# Mutations in a minibinder against sunflower SAUR50

Target, auxin-responsive protein SAUR50 from Helianthus annuus: MGLIRKSHKQTQALAIKKIIKKCSSFGKNNDDSGLPNDVPKGHFVVYVGERRNRYIVPISCLDHPTFQDLLQRSEEEFGFNHDMGIIIPCQEVDFLSFFSMIA

Starting minibinder, 83 residues: SNAGRIAYLHHLLDIIEELVDMAADANDQGDIRRAKRLARAIRRELRRFEATLSRTRLSPKLGAFMTEAARLIRQFIEDILNQ

The binder has three helices. Helices 1 and 3 meet a target helix carrying I16, I19, I20, C23 and F26. Helices 1 and 2 face a second hydrophobic surface, formed by target F44, I59, L62, F80 and I86 and bordered by the acidic D63 and E75. All structures and binding effects described here are computed, not measured. Each design is made from the current lead, initially the starting sequence, and compared with it.

## E45F

The predicted effect of E45F is positive, and this design becomes the current lead. The helix 2 glutamate only grazes target L62 and I86, whereas phenylalanine rests against both and reaches target F44. The gain probably comes from replacing a charge with a ring that fills this hydrophobic patch.

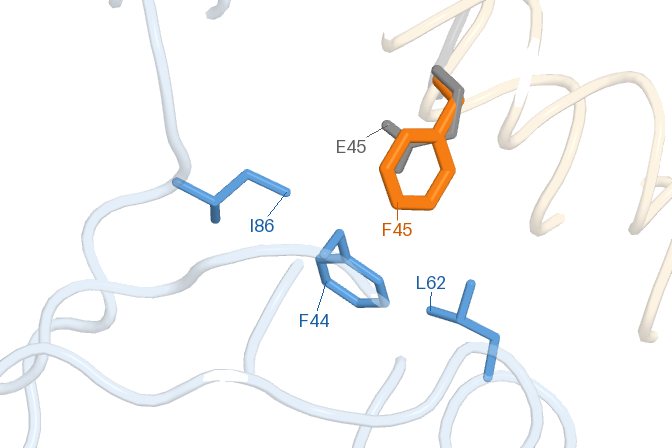
E45F beside target F44, L62 and I86, with the old side chain in gray, the new one in orange and target residues in blue. Throughout, dashed lines are the polar contacts of just the one model drawn; a bond that most other predictions lack is treated as absent in the text.

## L72F + Q75I

L72F + Q75I has a neutral predicted effect and is not kept. In helix 3, phenylalanine covers the same target residues as leucine, A15 and I19. Isoleucine, like the glutamine before it, hardly reaches target Q12, so the added hydrophobic surface finds no new partner.

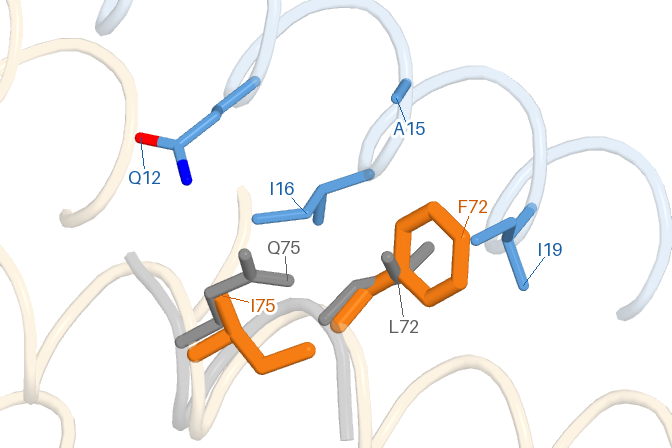
L72F + Q75I with target Q12, A15, I16 and I19.

## E18T + D28E + F65S

For E18T + D28E + F65S, the predicted effect is neutral, leaving the lead unchanged. In helix 1, threonine retains contact with target I59, and the longer acid at 28 shifts its hydrogen bond from target Q10 to S7. Serine gives up most of the ring's packing against target I19, K22 and F26, a loss not reflected in the outcome.

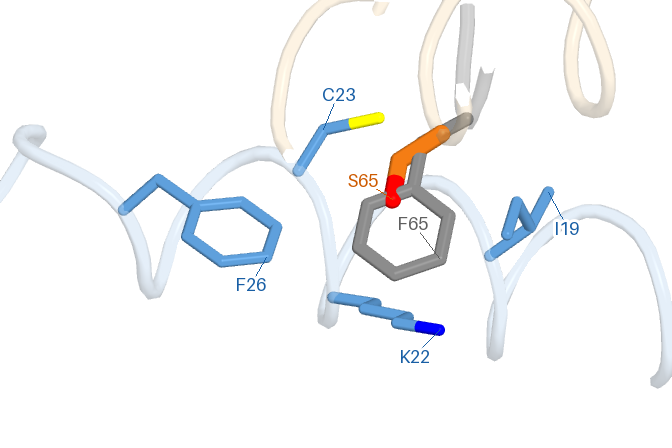
F65S with target I19, K22, C23 and F26.

## E18N + D28L

E18N + D28L is neutral in its predicted effect and is set aside. Asparagine still lies against target I59. Leucine cannot form the aspartate's hydrogen bond to target Q10, which suggests that this peripheral bond contributes little.

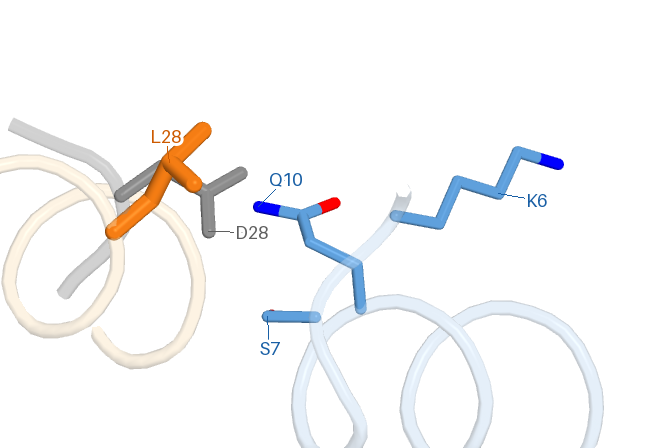
D28L near target K6, S7 and Q10.

## N27R + R47W + E68L

The predicted effect of N27R + R47W + E68L is negative, and the current lead stands. Asparagine 27 contacts target K9; arginine adds a hydrogen bond to its backbone but brings like charges together. Positions 47 and 68 keep their respective target partners, F80 and I19. Repulsion is a plausible cause, although no mutation is tested alone.

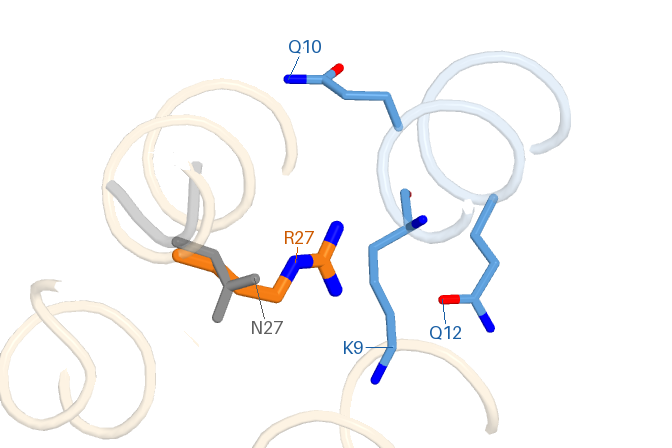
N27R near target K9, Q10 and Q12.

## E17W + M66W

With E17W + M66W, the predicted effect is neutral, and neither is retained. Tryptophan 17 keeps the glutamate's contacts with target K17 and I20 and adds K21, while tryptophan 66 replaces methionine against target C23. Binder L13 loses its contact with that cysteine, so the extra bulk may merely redistribute packing.

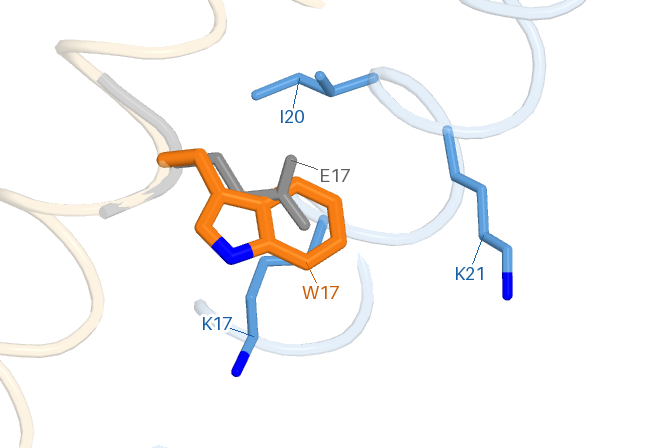
E17W with target K17, I20 and K21.

## F65P

F65P gives a neutral predicted effect and is not adopted. Proline preserves contact with target I19 and K22 and exchanges F26 for C23. Although proline usually strains a helix, it appears tolerated this early in helix 3.

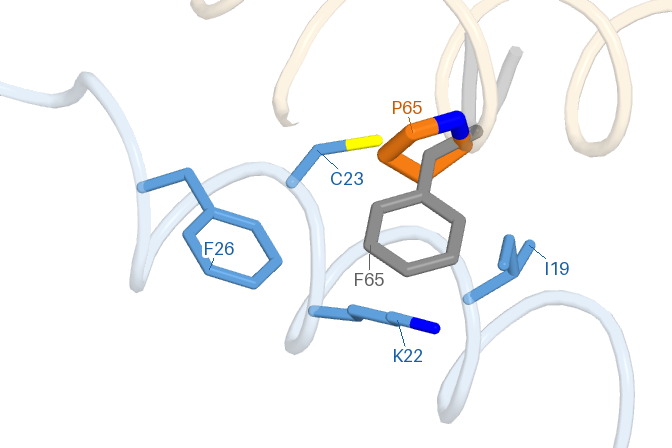
F65P beside target I19, K22, C23 and F26.

## Y8F

The predicted effect of Y8F is neutral, so tyrosine stays. Without its hydroxyl, the helix 1 ring shifts from target D83, M84 and G85 to G85 and I86. The hydroxyl seems dispensable in this lead.

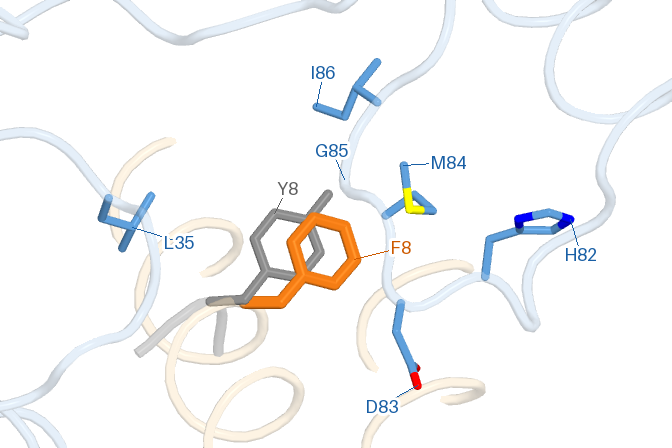
Y8F with target L35 and H82 through I86.

## A7N + H10T

A7N + H10T leaves the lead in place, with a neutral predicted effect. Early in helix 1, asparagine keeps the alanine's contact with target L35 and forms a hydrogen bond to S33. The shorter threonine loses the histidine's contact with target C23. These changes may cancel, or both may be minor.

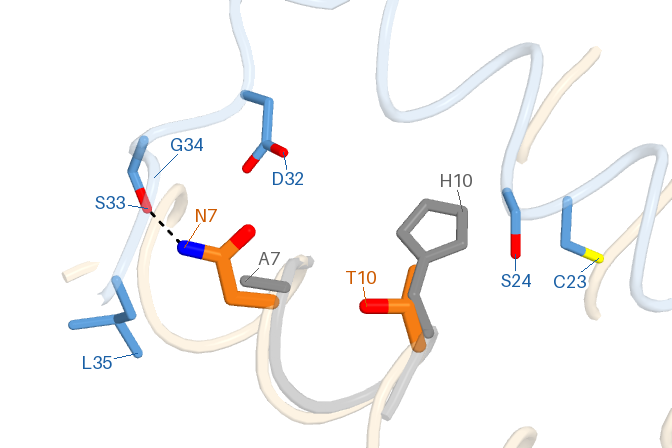
A7N + H10T with target C23, S24 and D32 through L35.

## V20E + R48I + R55Y

Together, V20E + R48I + R55Y have a neutral predicted effect and are dropped. Glutamate 20 holds the valine's contact with target I16 but loses A13. Isoleucine 48 meets target F80 and I86 as arginine does, suggesting that this contact needs no charge. Tyrosine 55 trades a salt bridge to target D83 and a hydrogen bond to the N81 backbone for packing against H82.

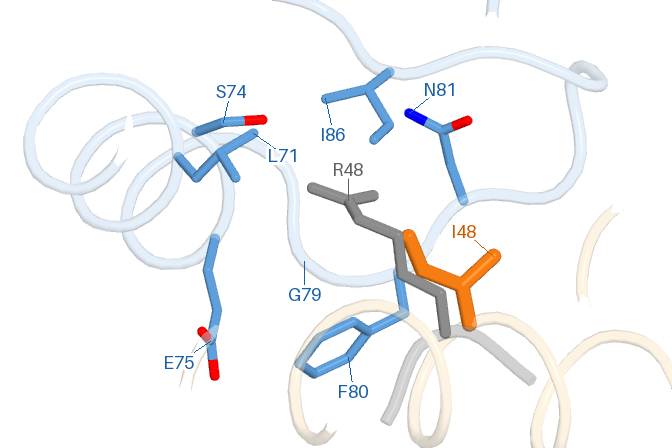
R48I amid target residues including L71, E75, F80 and I86.

## H10F

For H10F, the predicted effect is neutral, and histidine remains. Phenylalanine extends the contact from target C23 to S24 and G27. These small residues may offer too little hydrophobic surface to reward the ring.

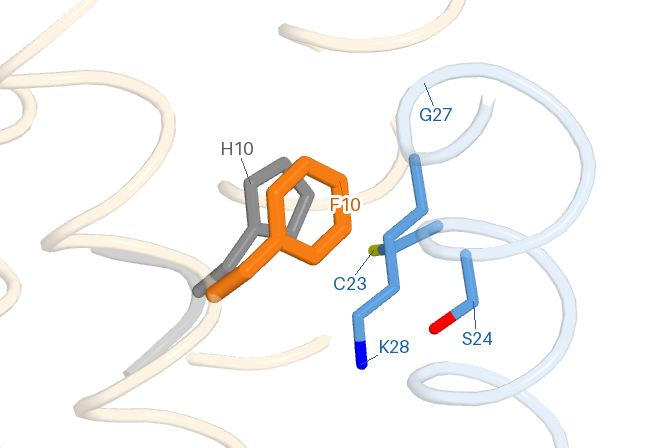
H10F with target C23, S24, G27 and K28.

## G4E + E18T + N27V

The predicted effect of G4E + E18T + N27V is neutral, and the lead is unchanged. Glutamate 4 reaches target L35, where glycine has no side chain to offer. Threonine and valine maintain the existing contacts with target I59 and K9, respectively. These helix 1 positions appear permissive.

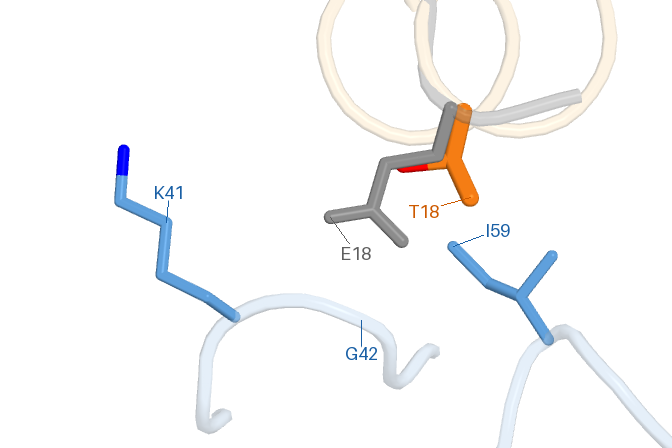
E18T near target K41, G42 and I59.

## R40E + R44N + A51E

R40E + R44N + A51E has a neutral predicted effect and is not carried forward. In helix 2, arginine 44 lies along target L71 and Q72 and forms a salt bridge with E75; asparagine offers only a hydrogen bond to E75. Position 40 stays marginal to target Q68, and 51 stays against F80. The contacts do not explain why the loss is tolerated.

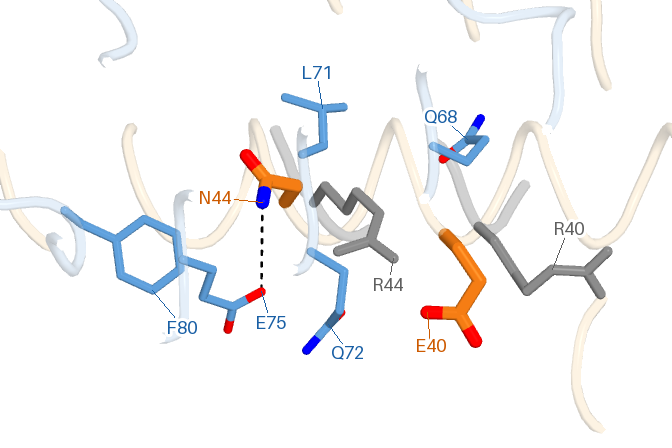
R40E + R44N with target Q68, L71, Q72, E75 and F80.

## F65N + E78I

With F65N + E78I, the predicted effect is neutral, and both are discarded. Asparagine retains target I19 and K22 but loses F26, again suggesting that position 65 needs no ring. Neither residue at binder position 78 makes lasting contact with the target.

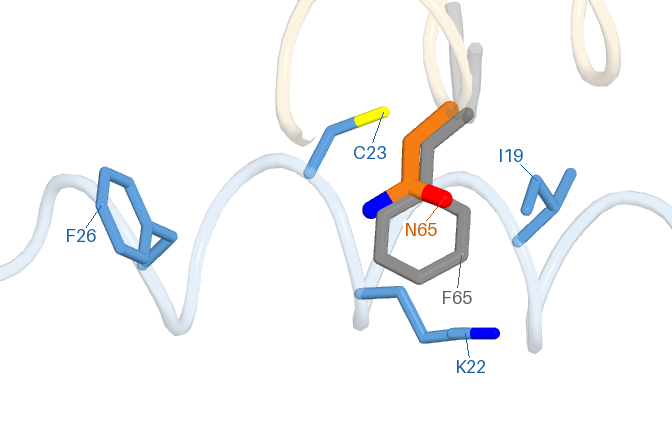
F65N next to target I19, K22, C23 and F26.

## N27D + L62I

N27D + L62I is neutral in predicted effect, so the current lead holds. Aspartate contacts target K9 as asparagine does, without forming a salt bridge despite its complementary charge. In helix 3, isoleucine exchanges the leucine's contacts with target C23 and F26 for G27.

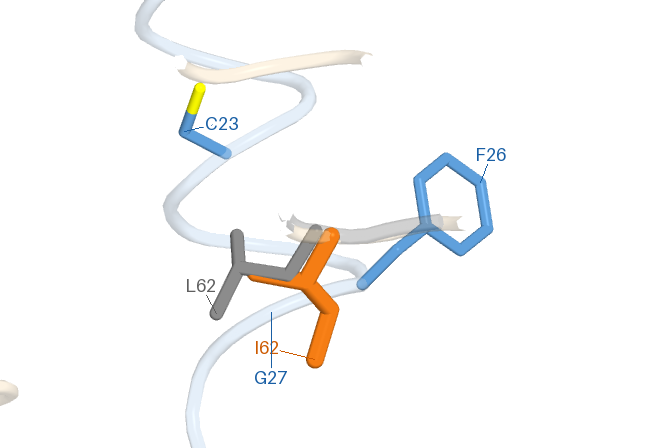
L62I with target C23, F26 and G27.

## A41V + K61E + F76R

The predicted effect of A41V + K61E + F76R is positive, and all three join E45F in the current lead. Valine settles against target L62 and Q68, which alanine scarcely reaches. Arginine 76 preserves the ring's contacts with target K9, Q12 and I16 and adds a hydrogen bond to Q12. Position 61 remains against target F26. Fuller packing and the new bond may both help, but their contributions cannot be separated.

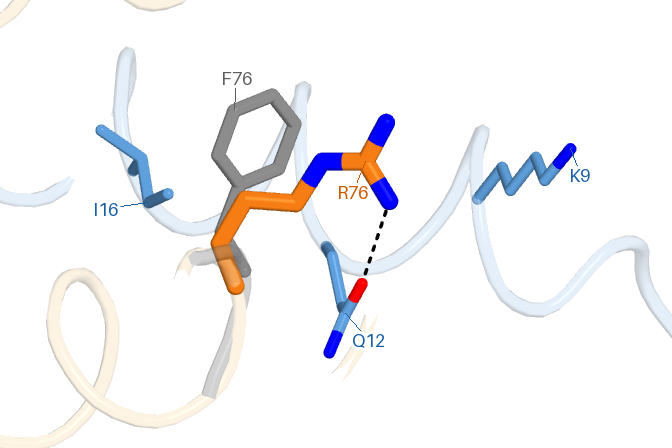
F76R with target K9, Q12 and I16.

## M66Q + D79N

M66Q + D79N yields a neutral predicted effect and is not kept. In helix 3, glutamine engages target C23 more than methionine does, while asparagine loses the aspartate's hydrogen bonds to target H8 and Q12. Those bonds may be worth little, or their loss may be offset.

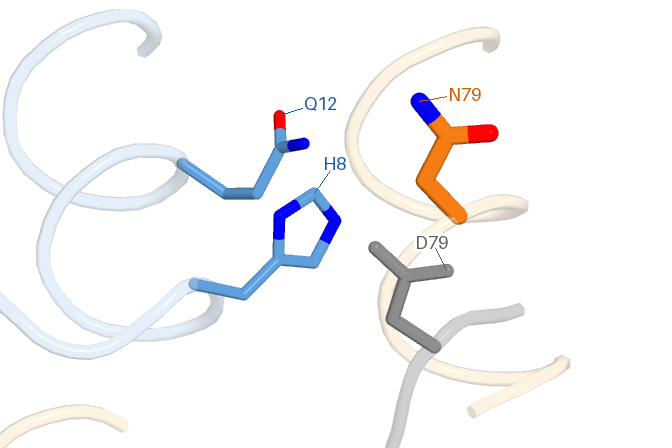
D79N near target H8 and Q12.

## R47K + R48Y

For R47K + R48Y, the predicted effect is slightly positive, making this the current lead. Lysine keeps the arginine's contact with target F80. Tyrosine retains target F80 and I86 and adds H82. An aromatic ring plausibly suits these neighbors, though the pairing prevents assigning it the credit.

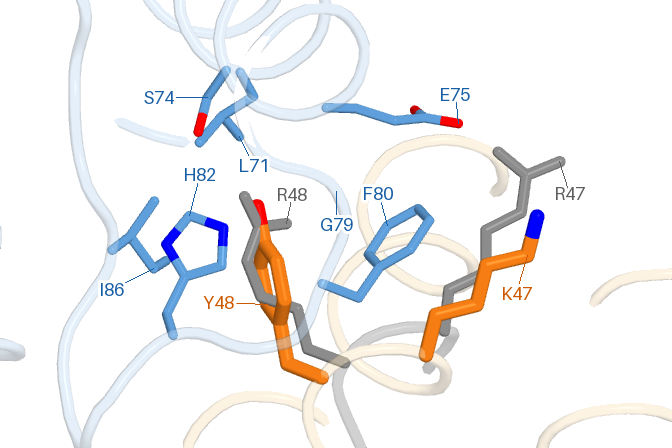
R47K + R48Y amid target residues including F80, H82 and I86.

## E45F + A41V + K61E + F76R + R47K + R48Y

The best design overall combines these mutations, and its predicted effect relative to the start is strongly positive, with a confidently modelled interface.

Final sequence: SNAGRIAYLHHLLDIIEELVDMAADANDQGDIRRAKRLARVIRRFLKYFEATLSRTRLSPELGAFMTEAARLIRQRIEDILNQ

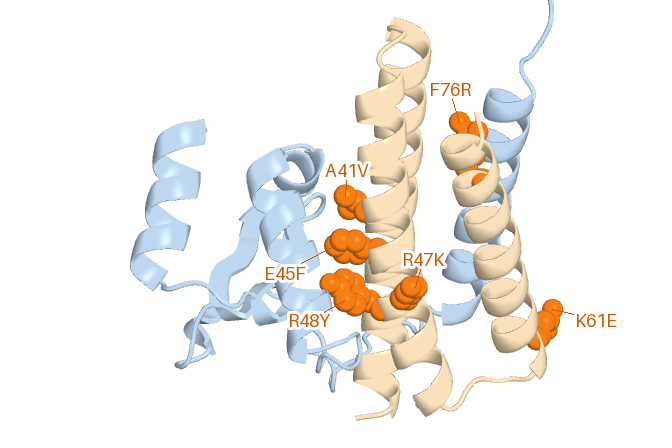
The final complex, with the target in pale blue, the binder in pale orange and side chains that differ from the start as orange spheres.

The predictions favor hydrophobic coverage of target F44, L62 and I86 from helix 2. Phenylalanine at binder position 45 has the clearest support. Valine at 41 and tyrosine at 48 extend that surface toward target Q68, F80 and H82, although each is favored only in combination. Around it, binder R34 and R44 pair with target D63 and E75, though the latter salt bridge appears replaceable.

Binder I15 and L19 supply further aliphatic packing on this surface, while binder L13, V20, A69, L72 and I73 cover the target helix around I16, I19 and I20. At that helix's polar end, a favored design has arginine at binder position 76, long enough to pack and able to bond with target Q12. Binder positions 10, 18, 28 and 65 accept varied side chains without predicted gain.

The predictions argue against leaving an acid at position 45, and against N27R + R47W + E68L. Repulsion from target K9 may explain the latter, but any such penalty depends on placement, since binder R76 also contacts that lysine. Extra bulk along the target helix, at binder positions 10, 17, 66 or 72, brings no predicted benefit in these designs; it is better placed against the hydrophobic patch facing helix 2.